The starting design was a 126-residue nanobody directed at the bacterial large ribosomal subunit protein uL6.

Target sequence: MSRVGKKPIPMPEEVKVEIKPNNQVVVTGPKGSLFRAIHPAIQVRMEDNQIVVERSSNSKFHRSLHGLSRMLIANMITGVISEFKKTLTLSGIGYKAESTGKLLNLSVGYSHPIVFSPPQGIQIKVENPTKIVVSGIDKELVGMVAAKIRSFRPPEPYRGKGIKYEDEVVRRKAGKTAT

Starting nanobody: QVQLQESGGGLVMTGGSLRLSCAVSGRTLSDLTMAWFRQAPGKEREFVSGMSWDGDITYSADSVKDRFTISRDKTKNTVYLQMNSLKPEDTAVYYCAAGEKNQRVLPVGPEYFDYWGQGTQVTVSS

Modelled complex:
């Protein structure tokens, strides 16, 4: 029996958690509040400065929901304390990123620059023309935004040109063409 | 274009109450995340209280949690801050701020808010 979500989640002193009707979990900390509806098959309750996550049955589906729900709540706690960040880098001659207000402008080899507006709760910082930092308290949203930015010009395998995660290793091919 | 207009500030004695108003134009409240910030002289702008786009989630800073209440009137497109049991340390310029709605996030950093009012002075005397 998988017990990933069985262990209670510790609640740091700077975090407050509220369980609202319809299984809505609200987590509040120094960096803001996150709120999510947890699947009805999963019970979430507070016990002595800990969050207990229980499943309705031992079915494979409920065990999977249990692990996911526990991970989501733990990520919400981490996010409201310290935030999450994803860093992207640009490679290629003439490839650059710029900020205009809240907008991200990308010059990545298309005939027109790409203009991207971040959703609420996300900050995009252009540290230099080849380095972009995506941050926010919602881990899932940070990941989704970073993936979207990368998708505009993913790294290509021959010269490694494009937008990649800072820690991503791009496998490069030799210069032989195949049809 | 979103415009925010605060009103209701003034001079009040310790232990008194004020209600601040923020009239919103250009957008409906149901499209916005709304918050109140304040800035005392020589201090950084700090989060006071916020409200999610649907009005269901509110959050207030610990220093004001049991004394200040954020609310709204959708028919007037107006957000309120009811301030009770005021203390001298509540003396500040109070700002209304708005950002785009998010179904999972109520942020507290001023960097997450795109639209700001001009501010209204609240002074709490001994």
């Amino acid at each position: 029996m998988s017990r990933v979500g069985k262990k209670p989640i510790p609640m740091p002193e700077e975090v407050k958690v509220e369980i609202k009707p319809n299984n809505q979990v609200v987590v509040t900390g120094p960096k803001g509040s996150l709120f999510r509806a947890i699947h009805p098959a999963i019970q979430v309750r507070m016990e002595d400065n800990q969050i207990v996550v229980e499943r309705s049955s031992n079915s494979k589906f409920h065990r999977s929901l249990h692990g996911l729900s526990r991970m989501l709540i733990a990520n919400m706690i981490t996010g409201v304390i310290s935030e999450f960040k994803k860093t992207l880098t640009l490679s290629g001659i003439g490839y650059k990123a710029e900020s205009t207000g809240k907008l991200l402008n990308l010059s990545v080899g298309y005939s027109h620059p790409i203009v991207f507006s971040p959703p609420q709760g996300i900050q995009i910082k252009v540290e230099n023309p080849t380095k972009i930092v995506v941050s926010g308290i919602d881990k899932e949203l940070v990941g989704m935004v970073a993936a979207k930015i990368r998708s505009f010009r993913p790294p290509e395998p021959y010269r490694g040109k494009g937008i990649k995660y800072e820690d991503e290793v791009v496998r490069r091919k030799a210069g032989k063409t195949a049809t | 274009q979103v415009q925010l207009q605060e009103s209701g500030g003034g001079l009040v004695m310790t232990g008194g109450s004020l209600r601040l108003s923020c009239a919103v134009s250009g957008r409906t409240l149901s499209d916005l995340t709304m918050a109140w910030f304040r800035q005392a002289p020589g201090k950084e702008r700090e989060f006071v209280s916020g409200m999610s786009w649907d009005g269901d989630i509110t959050y207030s800073a610990d220093s004001v949690k049991d004394r200040f209440t954020i609310s709204r009137d959708k028919t007037k497109n107006t957000v309120y801050l009811q301030m009770n049991s005021l203390k001298p340390e509540d003396t500040a310029v109070y700002y209304c701020a708005a950002g785009e709605k998010n179904q999972r996030v109520l942020p507290v950093g001023p960097e997450y808010f795109d639209y700001w009012g001009q501010g209204t002075q609240v002074t709490v005397s001994s």

All structures and effects on binding described here were computed, and none was tested by experiment. Residues are numbered sequentially along each chain, without an antibody numbering scheme.

The nanobody sat on the target mainly through its CDR3 loop. Its Arg104 and Leu106 formed backbone hydrogen bonds with the target's Phe35 and Ser33, much as neighboring strands of a sheet do. Other CDR3 residues gathered around the target's Gln120 to Gln123, while CDR2 rested against strand residues including Val26 and Thr28.

## Step 1: R104T and V108N

In CDR3, Arg104 formed a salt bridge with the target's Asp138 but also lay against its like-charged Arg36. Val108 touched the target's Lys31 and Gly32. With R104T and V108N in place, predicted binding was stronger than for the starting design, and this became the running best.

Thr104 kept the backbone bond to Phe35 and hydrogen-bonded to Asp138. Asn108 kept valine's contacts and added a hydrogen bond to the target's Pro30 backbone, while the binder's Tyr59 gained contact with Gly32 and Ser33. Reduced repulsion and the added bond may both have helped, but neither replacement was tested alone.

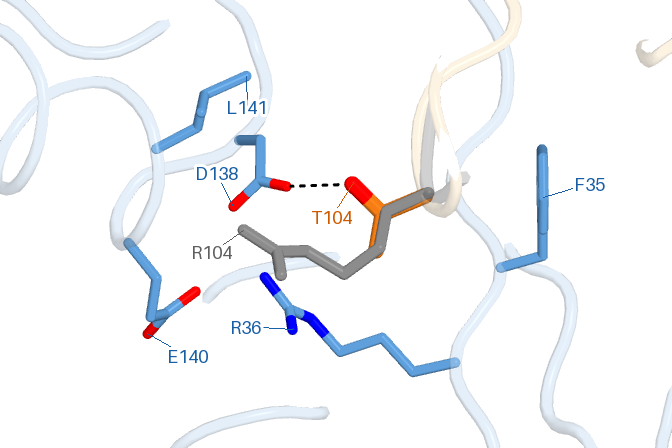
R104T near the target's Phe35, Arg36 and Asp138, with the old side chain gray, the new one orange and target residues blue. Each close-up shows one of several predicted models, with close polar atoms joined by dashes; the text goes by what most predictions agree on, which may be fewer bonds.

## Step 2: Q103M

Gln103 in CDR3 only grazed the target's Phe35. With Q103M, the binder's predicted affinity fell sharply. The variant could not be placed reliably on the target. So slight a contact does not explain the loss, though the polar glutamine may have supported the loop's shape.

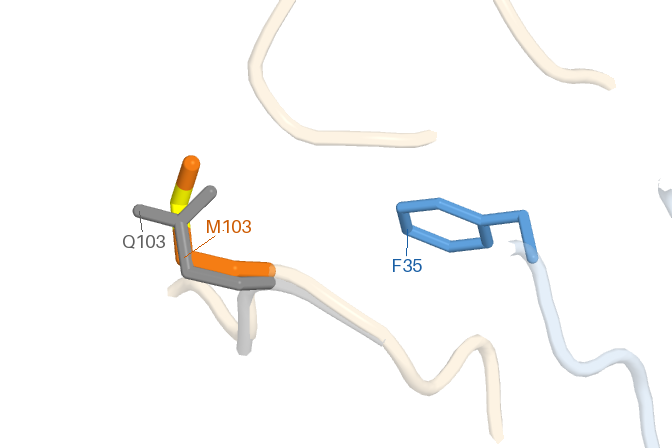
Q103M beside the target's Phe35.

## Step 3: Q103F

The same glutamine, at the fringe of the target's Phe35, was next exchanged for an aromatic residue. Put simply, Q103F was predicted to make the binder stick much less tightly. Again no dependable pose emerged, suggesting that a nearby target ring was not enough to make this a good hydrophobic position.

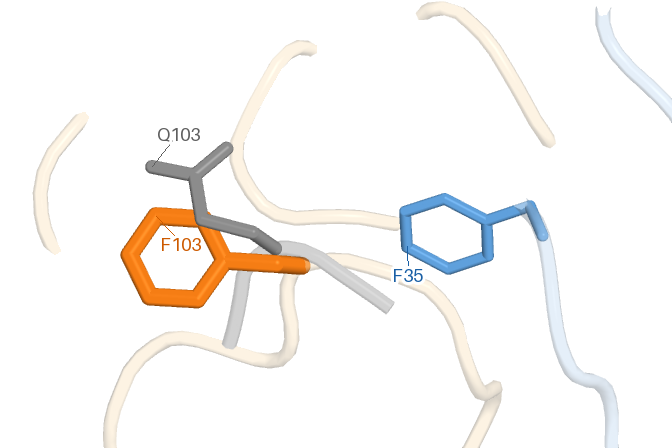
Q103F laid onto the earlier design's pose, beside the target's Phe35.

## Step 4: E111V

Glu111 in CDR3 lay against the target's Gln123 and made a backbone hydrogen bond with it. Once E111V was made, the modelled interaction was severely undermined, and the binder's placement became uncertain. Valine branches close to the backbone and may have disfavored the conformation needed here.

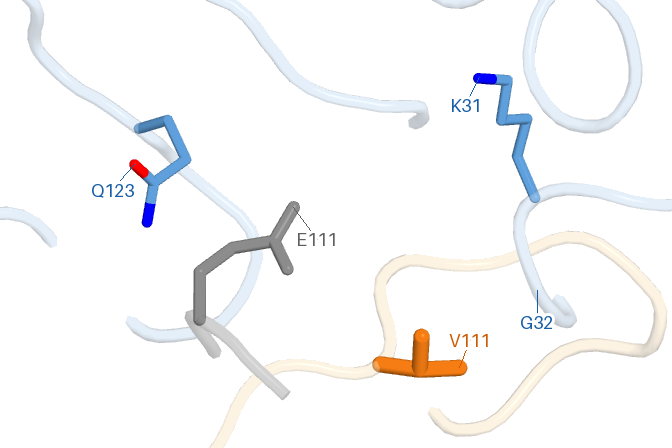
E111V laid onto the earlier design's pose, near the target's Lys31, Gly32 and Gln123.

## Step 5: I57L

Ile57 in CDR2 nestled against the target's Lys20, Val26 and Phe35. Predicted binding after I57L was greatly reduced. Leu57 still reached Val26 and Phe35 but lost Lys20, and the binder's Ser52 lost contact with Phe35. Because leucine and isoleucine are isomers, this patch probably depended on shape as well as hydrophobicity.

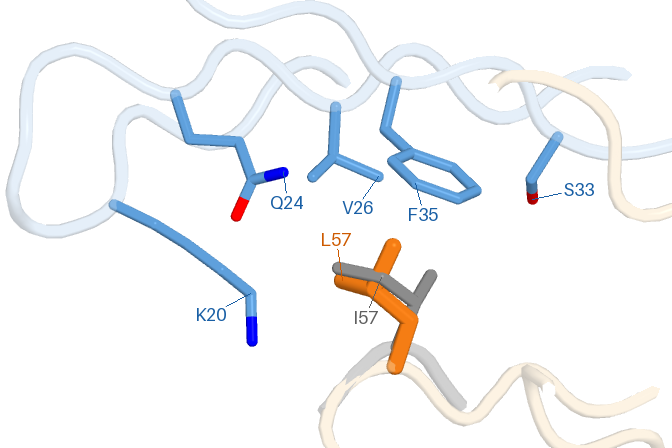
I57L among the target's Lys20, Val26 and Phe35.

## Step 6: Y59F and L106V

Tyr59 in CDR2 covered the target's Thr28, Gly32 and Ser33, while Leu106 in CDR3 paired its backbone with Ser33. With Y59F and L106V in place, computed binding was weaker than for the running best. Both new residues kept those contacts, leaving the decline unexplained. The missing hydroxyl, the shorter side chain at 106, or both could have been responsible.

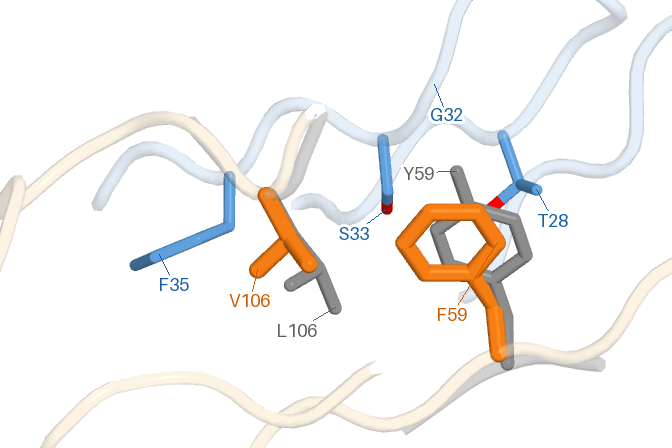
Y59F and L106V with the target's Thr28, Gly32, Ser33 and Phe35.

## Step 7: E100S

Glu100 in CDR3 met the target's Gln120 through a backbone hydrogen bond. With E100S, the expected affinity dropped steeply. Ser100 kept that bond, and the binder's Glu111 even gained a backbone bond to the target's Lys102. The contacts do not account for the drop, although glutamate's charge or length may have mattered within the loop.

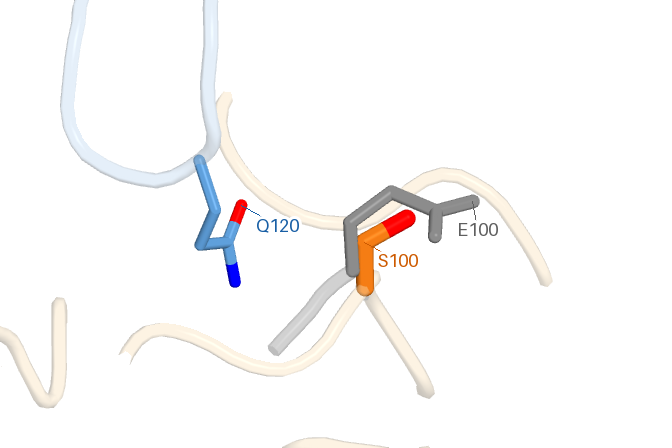
E100S beside the target's Gln120.

## Step 8: Q103M and N108L

In CDR3, Gln103 brushed the target's Phe35, while Asn108 bonded to the target's Pro30 backbone and touched Lys31 and Gly32. Together, Q103M and N108L were predicted to make the binder hold on far less tightly. No trustworthy pose was found. Leucine cannot make asparagine's side-chain hydrogen bond, but Q103M alone had already caused a large decline, so the effect of N108L remained unknown.

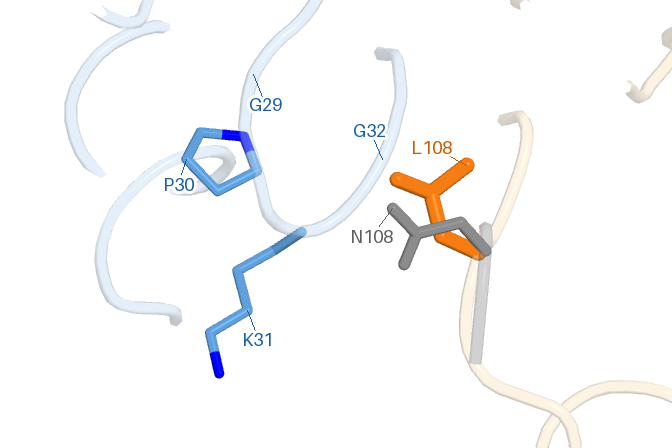
N108L laid onto the earlier design's pose, near the target's Pro30, Lys31 and Gly32.

## Step 9: N102L

Asn102 in CDR3 rested on the target's Gln120 and hydrogen-bonded to its backbone. Once N102L was made, the predicted interaction was badly weakened, with no clear docking position. Leucine is roughly asparagine's size but lacks its amide, so that hydrogen bond was probably an important anchor.

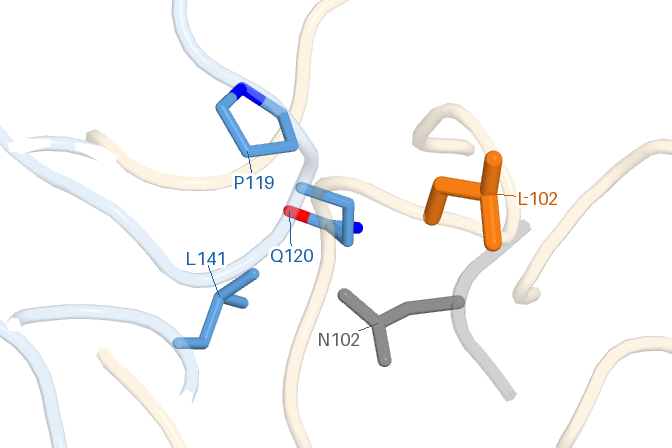
N102L laid onto the earlier design's pose, near the target's Pro119, Gln120 and Leu141.

## Step 10: L106Q

Leu106 in CDR3 was joined backbone to backbone with the target's Ser33. After L106Q, modelled binding was much reduced.

That bond survived, and the binder's Asn108 gained a backbone bond with the target's Lys31. However, the binder's Ser52 and Ile57 lost contact with Phe35 and Lys20, respectively, and its Glu111 came close to the target's like-charged Glu83. Leucine's hydrophobic bulk may have helped hold both loops in position.

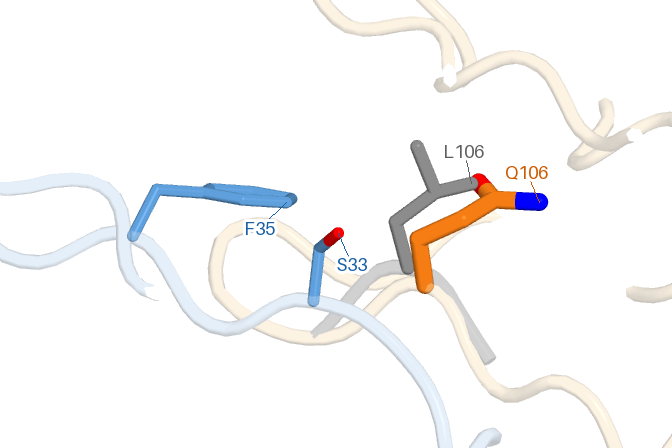
L106Q beside the target's Ser33 and Phe35.

## Step 11: I57P

This step returned to Ile57, the CDR2 residue touching the target's Lys20, Val26 and Phe35. With I57P in place, predicted binding was far weaker than for the running best, and the pose could not be established. Proline has less reach and constrains the backbone, so it probably could not reproduce isoleucine's fit.

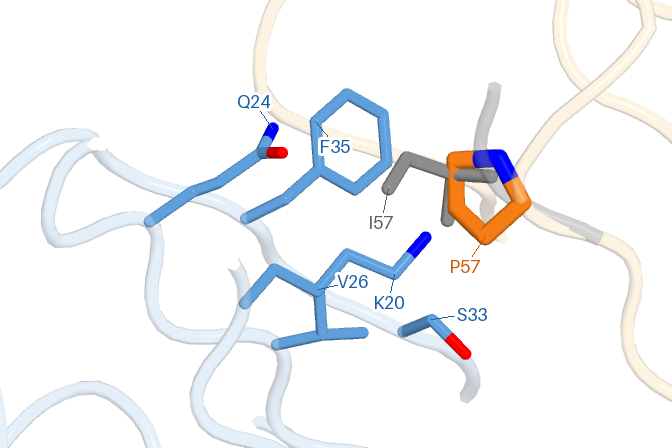
I57P near the target's Lys20, Val26 and Phe35.

## Step 12: V105M

Val105 in CDR3 pressed against the target's Leu34, Ile137 and Asp138. With V105M, the computed affinity fell. Met105 kept these contacts and also reached the target's Gly121. The binder's Glu100 settled against Gln120, but its Ser52 lost contact with Phe35. The longer side chain may have crowded the site and shifted the binder.

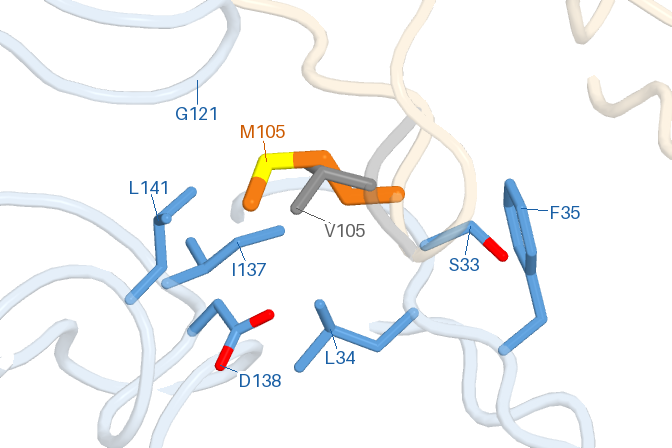
V105M among the target's Leu34, Gly121, Ile137 and Asp138.

## Step 13: Y112M and D114E

In CDR3, Tyr112 lay along the target's Gly121, Ile122 and Gln123 and made a backbone hydrogen bond with Gln120. Asp114 formed a salt bridge with the target's Lys102. Y112M and D114E together were predicted to loosen the binder's grip considerably. The variant had no reliable pose. Losing the flat ring or lengthening the acidic side chain could each have disturbed the fit, and their effects could not be separated.

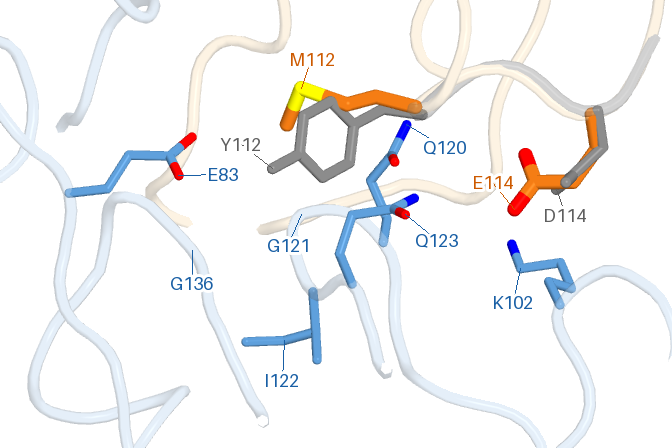
Y112M and D114E laid onto the earlier design's pose, near the target's Lys102 and Gln120 to Gln123.

## Step 14: Y59Q

Tyr59 in CDR2 lay across the target's Thr28, Gly32 and Ser33. Once Y59Q was made, the modelled interaction was strengthened, and this design became the running best. Gln59 still touched Thr28 and Gly32, and now hydrogen-bonded to Ser33 and the Gly29 backbone. A flexible amide apparently suited these polar groups better than a ring did.

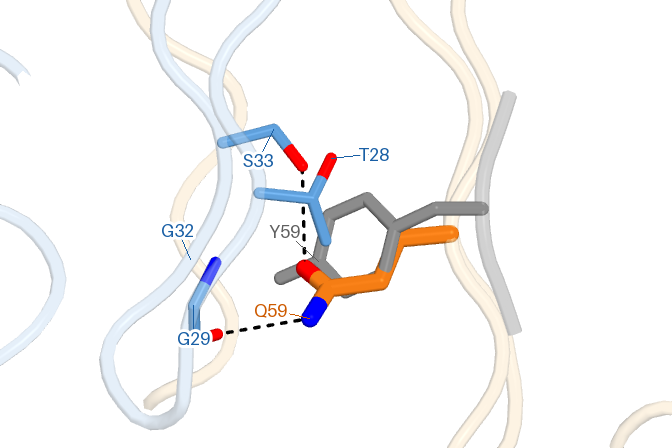
Y59Q with the target's Thr28, Gly29, Gly32 and Ser33.

## Step 15: V105G

Val105 in CDR3, in contact with the target's Leu34, Ile137 and Asp138, was replaced by glycine, which has no side chain. Predicted binding after V105G was improved, and the replacement was carried forward.

Gly105 only skimmed the target's Ser33 to Phe35, but its neighbors gained contacts. Asn102 added a hydrogen bond to the target's Gln120, Pro107 reached Ile137, and Asn108 paired its backbone with Lys31, although Glu100 lost its bond to Gln120. Taken with the methionine result, this suggested that less bulk or more backbone freedom let the loop settle closer.

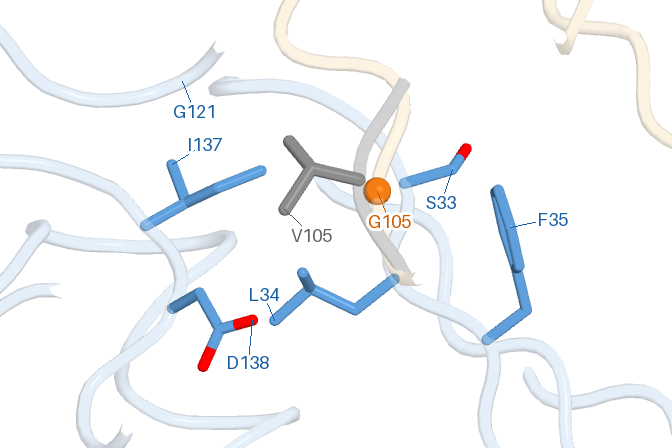
V105G near the target's Ser33, Leu34, Phe35, Ile137 and Asp138.

## What the target asks of a binder

The best design combined Y59Q, R104T, V105G and V108N. Its modelled interface was well defined, and its predicted binding was far stronger than at the start.

Final nanobody: QVQLQESGGGLVMTGGSLRLSCAVSGRTLSDLTMAWFRQAPGKEREFVSGMSWDGDITQSADSVKDRFTISRDKTKNTVYLQMNSLKPEDTAVYYCAAGEKNQTGLPNGPEYFDYWGQGTQVTVSS

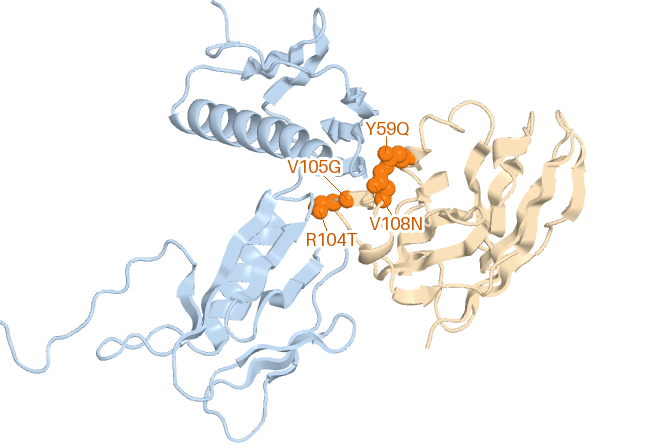
The final complex, with the target pale blue, the binder pale orange and side chains that differ from the start as orange spheres.

The predictions favor a CDR3 that pairs its backbone with the target's Lys31, Ser33 and Phe35, with glycine at binder position 105 and leucine at 106. They favor amides where the target offers backbone partners: the binder's Gln59 at Gly29 and Asn102 at Gln120. Asn108 at Pro30 and an uncharged Thr104 at Asp138 fit this polar pattern, though they were supported only as a pair.

The binder's Ile57 appears to supply the right hydrophobic shape for the target's Lys20, Val26 and Phe35. Tyr112 along the target's Gly121 to Gln123 and Asp114 opposite Lys102 are also worth keeping, although they were only changed together.

The predictions argue against added bulk at binder position 105, against shortening Glu100 to serine, and against hydrophobic replacements for Asn102, Gln103 or Glu111, even where the original residue seems to touch little.